Client: The target is a nucleotidyltransferase family protein from a Chloroflexia bacterium, possibly just one domain: MTEGSDKRVPPDVQALLRTLKAHSVEFVVAGSVAVEAWGADVGVPGDLDIVPATNRRNLERLVNAMRQVDAQSWPVTGRWVSGDGGETTWEEYVDNDPRRGQPQPDADPDNIETLDSLFSTRHGELDIVPRISGTFEELIHRAAVLTVRGVDNVDVMSIDDLLVHLTVPRRKKDVGRVAVLRGRQRESSRS

The starting binder is an antibody Fv: VH: QVQLVQSGAEVKKPGSSVKVSCKASGGTFSNLIISWVRQAPGQGLEWMGGITPLNDLANYAQKFQGRVTITADESTSTAYMELSSLRSEDTAVYYCARNLPSYRKGRPLGLGRLDIWGQGTTVTVSS VL: QSALTQPASVSASPGQSITISCTGTSSIILYMDIVSWYQQHPGKAPKLLIFDVSNRASGVSHRFSGSKSGNTASLTISGLQAEDEADYYCASTDSRYRFVFGTGTKVTVL

Co-folded model of the target and the binder:
């Protein structure tokens, strides 16, 4: 897998969300799909990002949903590194680095570390993010219930929480997303 | 190499405001993340907030929400921290520092670490 | 109440090793993988020692090491020297991407 130059097949967000809901998975939509749900132009999302509730019962439901869509982890190919000015880049391990190609453990509802990963599925990539800008329990209290790609009653990260997440920028394209979200934030604080 | 140089010591009266500057050199200012940390005499370190100039995003500690404003001026490569409604317990040394983010499995995770610090600015609040 | 709790003080004789604990509450437990440690001598700005639990900052002696177990991070200073007498702080990020310092530990070299 290569960064930036290879186009990943866009996720079928509708199919992924319907599968998660059919398995009664509790989750909050994050990332570019969440930003899009608030009206920002995000282009073509590379994956669907979710923050699941981390209680054991919900993780069992999540793993069952993941099995239905043939979710598989990627072998290790590199790491994210920060530059001197705070920007981030992807560094692929060199071909002979012993960390390259190592398998990642199978998804295990008893080990949250196995779920904190990007998964390939029959409907595109699913990124499970239990530890990013907040836990499910913290995010859900502020989440909005929105229609996402034609799926009703989806919990989506609040504008405020999305802006917190964007405090650590990965790419210059985040500037445009921040501007749109700030505009929506100002509208929601007026009535 | 990035360096952070702060404005000089200030003496203020209760109820007033103070604005401390932090000038960055030796890097691309818009790529920095700048935090503000204070330390009252004999006390521990206390994070007040920070700013990402690229996105013009500021984030604040809950304790200071509503009293602190953190801004950045890209044209002068300078971040500012303004604290209003000063009280005697705001007497402290105020530091700016550069954040470097942390990563977990290739994703940014949190604000990471404060690797470069300014020299500190003493603010004394007395009647 | 701080989300990161440290012992108030630790002391030992030169040449000994000490360990300073840093225990997170439920609000920060998922961020214990990104704990950083700072040394502060009186009248000086803090200095970064350790980041991401166990990585030494550039120029920091190998006598300093970091580790974590569950919701507790630890800083170990081996071969204690007089100049190690200082205040030590752990830090991390909370769930709102706010930076949080531990309560601080005064290290005394006997």

Where do they meet?

Consultant: Heavy-chain CDR-H2 lies along target L166 through P169 and reaches V175, V178 and R182. CDR-H3 covers target V168 and pairs positive side chains with E113, D116 and D127. The light chain meets the target's R131–S133 loop, E138 and D161. Numbering runs sequentially along each chain. All structures and outcomes here are model predictions, and experiments might show something different.

Client: For the first trial, does heavy-chain L111P make the association less stable?

Consultant: No, it is predicted to become more stable. This CDR-H3 leucine only grazes target T167 and V168, and proline grazes just V168. Heavy-chain I33 and P101 gain contact with target P169. Proline may steady the loop, since its own contacts explain little. The substitution enters the running best.

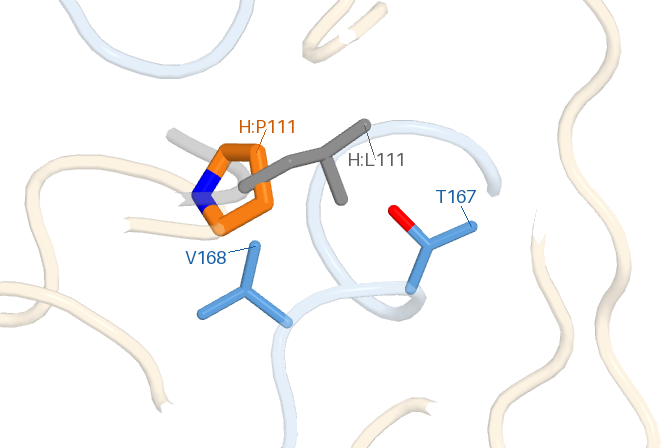
Heavy-chain L111P near target T167 and V168, with the old side chain gray, the new one orange and target residues blue. Throughout, dashed lines are the polar contacts of just the one model drawn; a bond that most other predictions lack is treated as absent in the text.

Client: Is heavy-chain G110F an upgrade?

Consultant: No, a large predicted downgrade. The glycine lightly brushes target V168, while the phenylalanine variant has no reliable placement on the target. The loop may need glycine's flexibility or lack room for a ring.

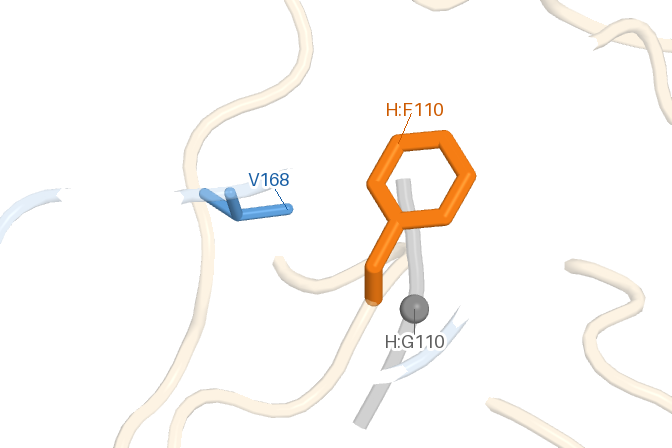
Heavy-chain G110F beside target V168.

Client: What would you expect from heavy-chain L57H?

Consultant: Expect much weaker binding. This CDR-H2 leucine rests against target L163, L166, T167 and V178, a largely nonpolar patch. With histidine, the binder's position is uncertain. A polar ring probably suits that surface poorly.

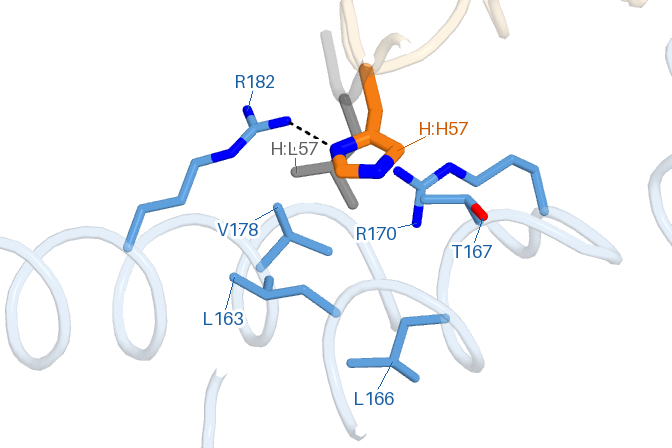
Heavy-chain L57H among target L163, L166, T167 and V178.

Client: Rank heavy-chain L57V against the running best.

Consultant: The running best is predicted to bind more strongly. Valine keeps target T167 and V178 but loses L163 and L166. Taken with histidine, this suggests the patch needs both leucine's nonpolar character and its reach.

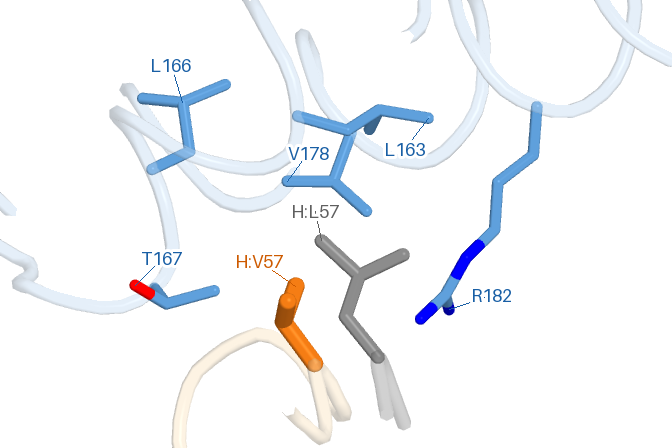
Heavy-chain L57V with target L163, L166, T167 and V178.

Client: Does heavy-chain T52N destabilize the complex?

Consultant: No, the modelled complex becomes more stable. This CDR-H2 threonine hydrogen-bonds to the backbone of target T167 and leans on P169. Asparagine bonds to the backbone of both, and heavy-chain N31, I33 and L54 now engage target R170. Its amide seems well matched to this exposed backbone, and it is carried forward.

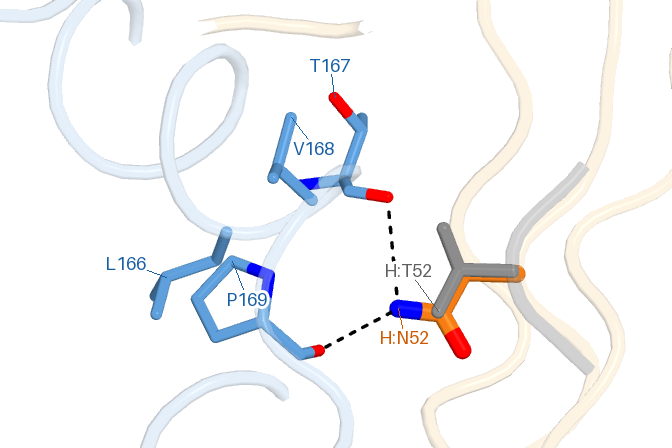
Heavy-chain T52N alongside target L166 through P169.

Client: Is light-chain Y31D an upgrade?

Consultant: No, it is a large downgrade in the predictions. The CDR-L1 tyrosine lies against target R131 and hydrogen-bonds to the G134 backbone. Aspartate gains a salt bridge to R131 but loses that bond, and heavy-chain N52 loses its bond to target P169. The charge pair apparently cannot replace tyrosine's reach.

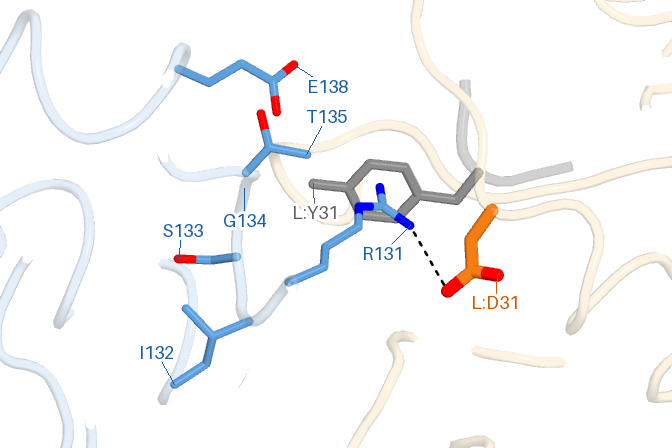
Light-chain Y31D near target R131 through G134.

Client: What would you expect from heavy-chain P53V + light-chain L30D?

Consultant: Expect stronger binding, probably. Heavy-chain position 53 makes no lasting target contact with either residue. Light-chain L30 has none by this stage either, whereas D30 hydrogen-bonds to target R131 through its own backbone. Heavy-chain L109 also gains a backbone bond to R131, and heavy-chain N55 bonds to the target P169 backbone. An acid near arginine is plausible chemistry, but neither substitution can take sole credit. Both are kept.

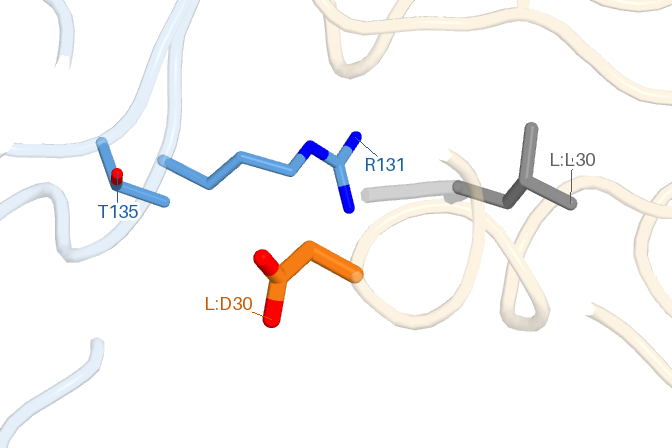
Light-chain L30D near target R131 and T135, with the old binder laid onto the new pose.

Client: Which binds more strongly, light-chain D30G + S95Y or the running best?

Consultant: The running best, by prediction. Glycine gives up the backbone bond to target R131. In CDR-L3, tyrosine trades serine's hydrogen bond to target E138 for packing against G134 and E138. Either lost bond could matter, and this trial cannot separate them.

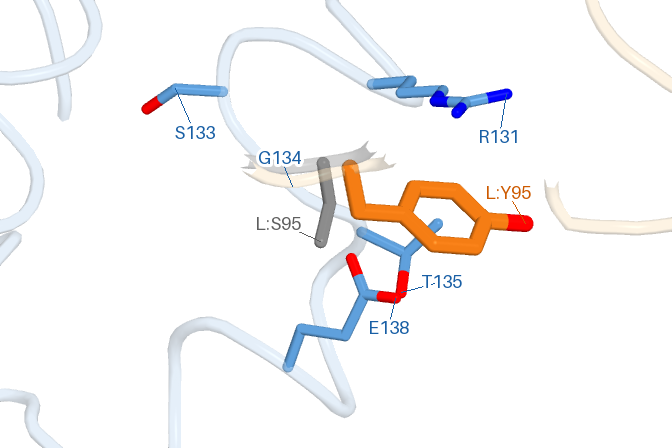
Light-chain S95Y beside target G134 and E138.

Client: Does heavy-chain L54V make the association less stable?

Consultant: Yes, predicted stability falls. This CDR-H2 leucine nestles against target R170, R171 and V175, while valine only skims V175. Heavy-chain N55 also loses its bond to target P169. Arginine has a nonpolar stem to pack against, and valine is probably too short to use it.

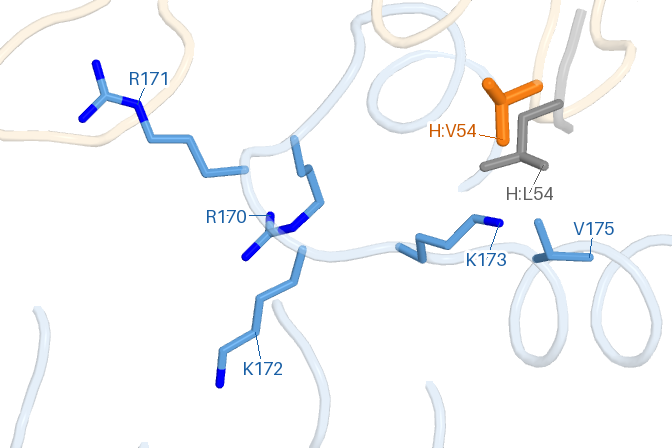
Heavy-chain L54V facing target R170, R171 and V175.

Client: Is heavy-chain L54F + D56I an upgrade?

Consultant: No, it is computed to be a large downgrade. Phenylalanine keeps leucine's partners and adds target K172, while isoleucine retains aspartate's backbone bond to target R182. Heavy-chain N55 again loses its bond to target P169. The ring may distort the loop, or the acid may be missed near R182, but the contacts do not settle it.

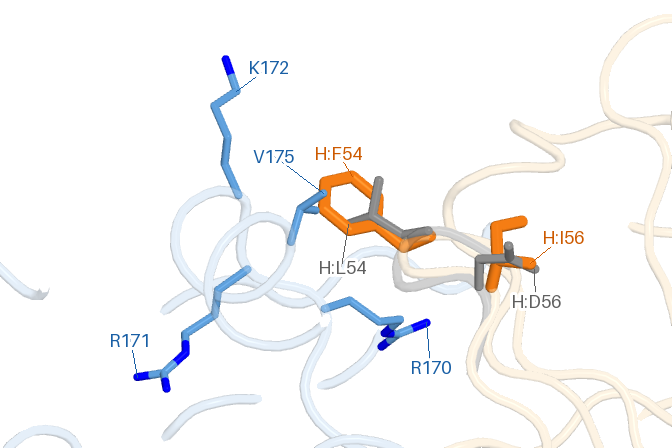
Heavy-chain L54F + D56I with target R170, R171, K172 and V175, the old binder laid onto the new pose.

Client: What would you expect from heavy-chain I33V + D115E?

Consultant: Expect weaker binding, likely. In CDR-H1, isoleucine touches target V168 and R170, but valine reaches only R170. Neither acid at heavy-chain 115 holds a target contact. Heavy-chain R98 also ends up near the similarly charged target R170. Lost packing or repulsion could contribute, though neither substitution is isolated.

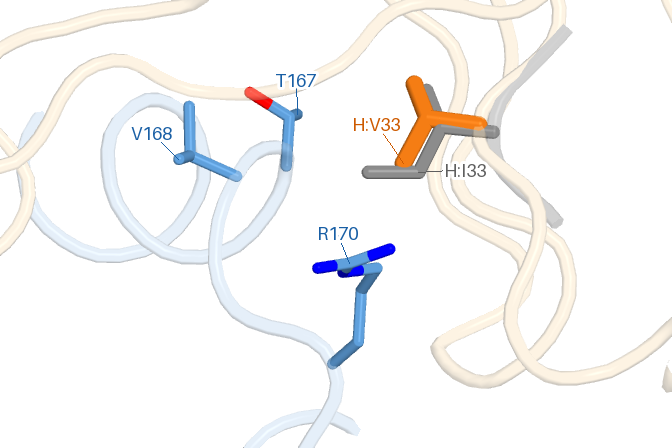
Heavy-chain I33V near target V168 and R170.

Client: Rank light-chain I34L against the running best.

Consultant: They look equivalent in the predictions. Both side chains sit at the fringe of target R131. Light-chain Y31 trades its bonds to the target backbone for one to E138, and heavy-chain L109 loses its bond to target R131, with no clear net effect. The running best keeps isoleucine.

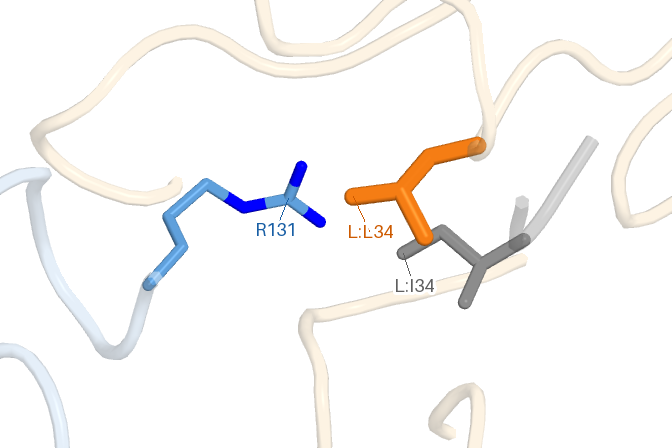
Light-chain I34L beside target R131.

Client: With light-chain D30 now in place, does light-chain Y31D make the association less stable?

Consultant: Yes, the modelled association is less stable. Tyrosine here lies against target R131 and bonds to the backbone of I132 and G134, while aspartate makes no lasting contact. Light-chain D30 gains a salt bridge to target R131, but light-chain D33 loses its own. Both backgrounds suggest that tyrosine serves this loop better than another acid.

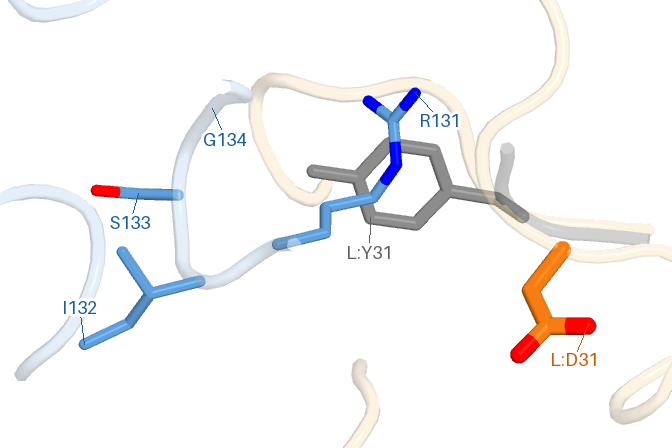
Light-chain Y31D with target R131, I132, S133 and G134.

Client: Is heavy-chain P108V an upgrade?

Consultant: No, more of a predicted sidegrade. This CDR-H3 proline rests on target H165, and valine adds V168 and P169. The extra contact brings no evident benefit, perhaps because it is offset by losing proline's rigidity. Proline stays.

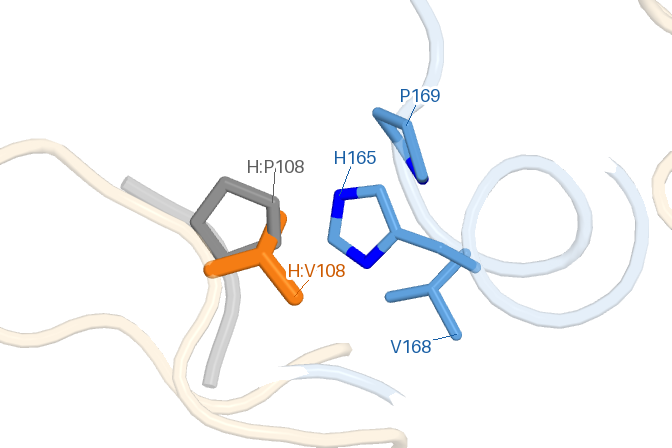
Heavy-chain P108V against target H165, V168 and P169.

Client: What would you expect from heavy-chain P101I?

Consultant: Expect much weaker binding. Both residues touch target V168, so the explanation probably lies in the shape of CDR-H3. Heavy-chain P108 leaves target H165, and heavy-chain L109 loses its bond to target R131. Heavy-chain K105 gains a salt bridge to target E113, but heavy-chain R104 approaches the positive target R131. Proline may be organizing the whole loop.

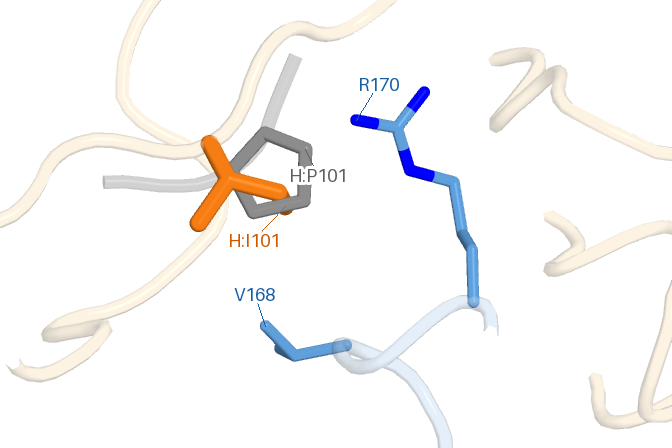
Heavy-chain P101I near target V168 and R170.

Client: Which binds more strongly, heavy-chain N52H + light-chain R96Y or the running best?

Consultant: The running best, by a wide predicted margin. Histidine contacts target T167, V168 and P169 without asparagine's bonds to the backbone. In CDR-L3, tyrosine replaces a like-charge encounter with target R142 with packing and a hydrogen bond, but forfeits the salt bridge to target D161. Either substitution could be responsible.

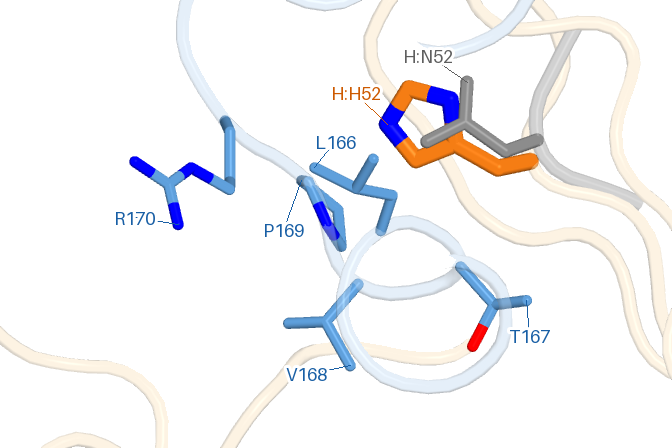
Heavy-chain N52H along target T167, V168 and P169.

Client: Does heavy-chain N52L make the association less stable?

Consultant: Yes, far less stable in the model. Leucine touches target T167, V168 and P169, but its side chain cannot hydrogen-bond. Heavy-chain N31 and I33 also lose target R170. Because leucine is close to asparagine in size, this points to the amide's bonding as what matters.

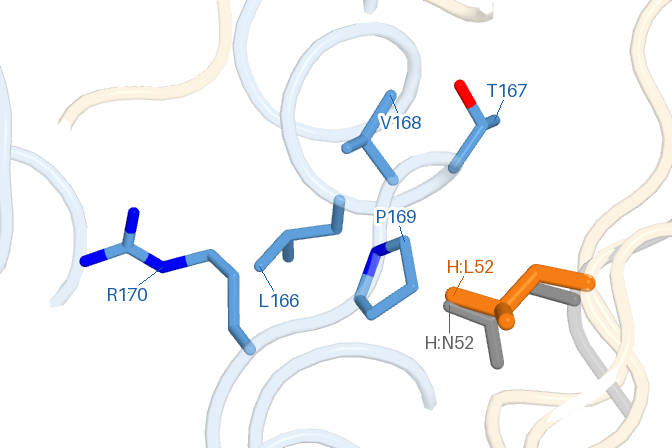
Heavy-chain N52L along target T167 through R170.

Client: Which design is best overall?

Consultant: The one carrying heavy-chain T52N + P53V + L111P and light-chain L30D. It is predicted to bind far better than the start, with a confidently modelled interface.

Its sequence is: VH: QVQLVQSGAEVKKPGSSVKVSCKASGGTFSNLIISWVRQAPGQGLEWMGGINVLNDLANYAQKFQGRVTITADESTSTAYMELSSLRSEDTAVYYCARNLPSYRKGRPLGPGRLDIWGQGTTVTVSS VL: QSALTQPASVSASPGQSITISCTGTSSIIDYMDIVSWYQQHPGKAPKLLIFDVSNRASGVSHRFSGSKSGNTASLTISGLQAEDEADYYCASTDSRYRFVFGTGTKVTVL

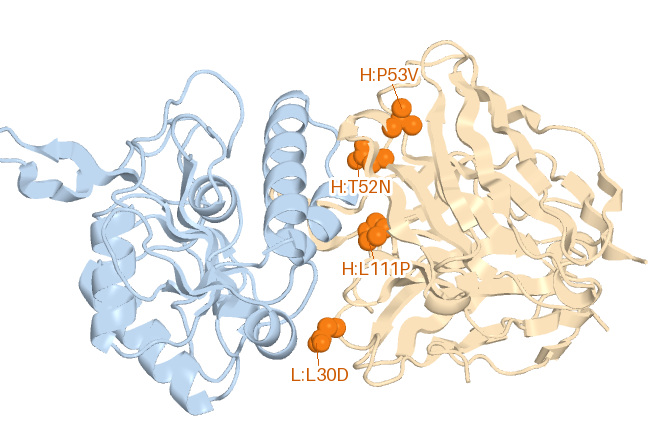
The whole final complex, with the target pale blue, the binder pale orange and side chains that differ from the start as orange spheres.

Client: So what does this target want from a binder?

Consultant: Along target L163 through V178, the predictions favor backbone hydrogen bonds flanked by well-sized nonpolar side chains. That means asparagine at heavy-chain 52 for the T167 and P169 backbone, with leucines at heavy-chain 54 and 57. In CDR-H3, they favor heavy-chain P101, G110 and P111, probably for loop shape.

At target R131 through G134, they favor light-chain Y31. The best model also has light-chain D30 and D33 beside target R131, light-chain S95 bonding to target E138, and light-chain Y97 against target V164, H165 and V168. Heavy-chain R104 and R107 and light-chain R96 meet the target's acids, though none of these supporting residues is tested alone.

The predictions argue against shortening either leucine, histidine at heavy-chain 57, leucine at heavy-chain 52, isoleucine at heavy-chain 101, a bulky ring at heavy-chain 110, and aspartate at light-chain 31. Extra packing or a new salt bridge is not enough when it costs the hydrogen bonds to this target's backbone.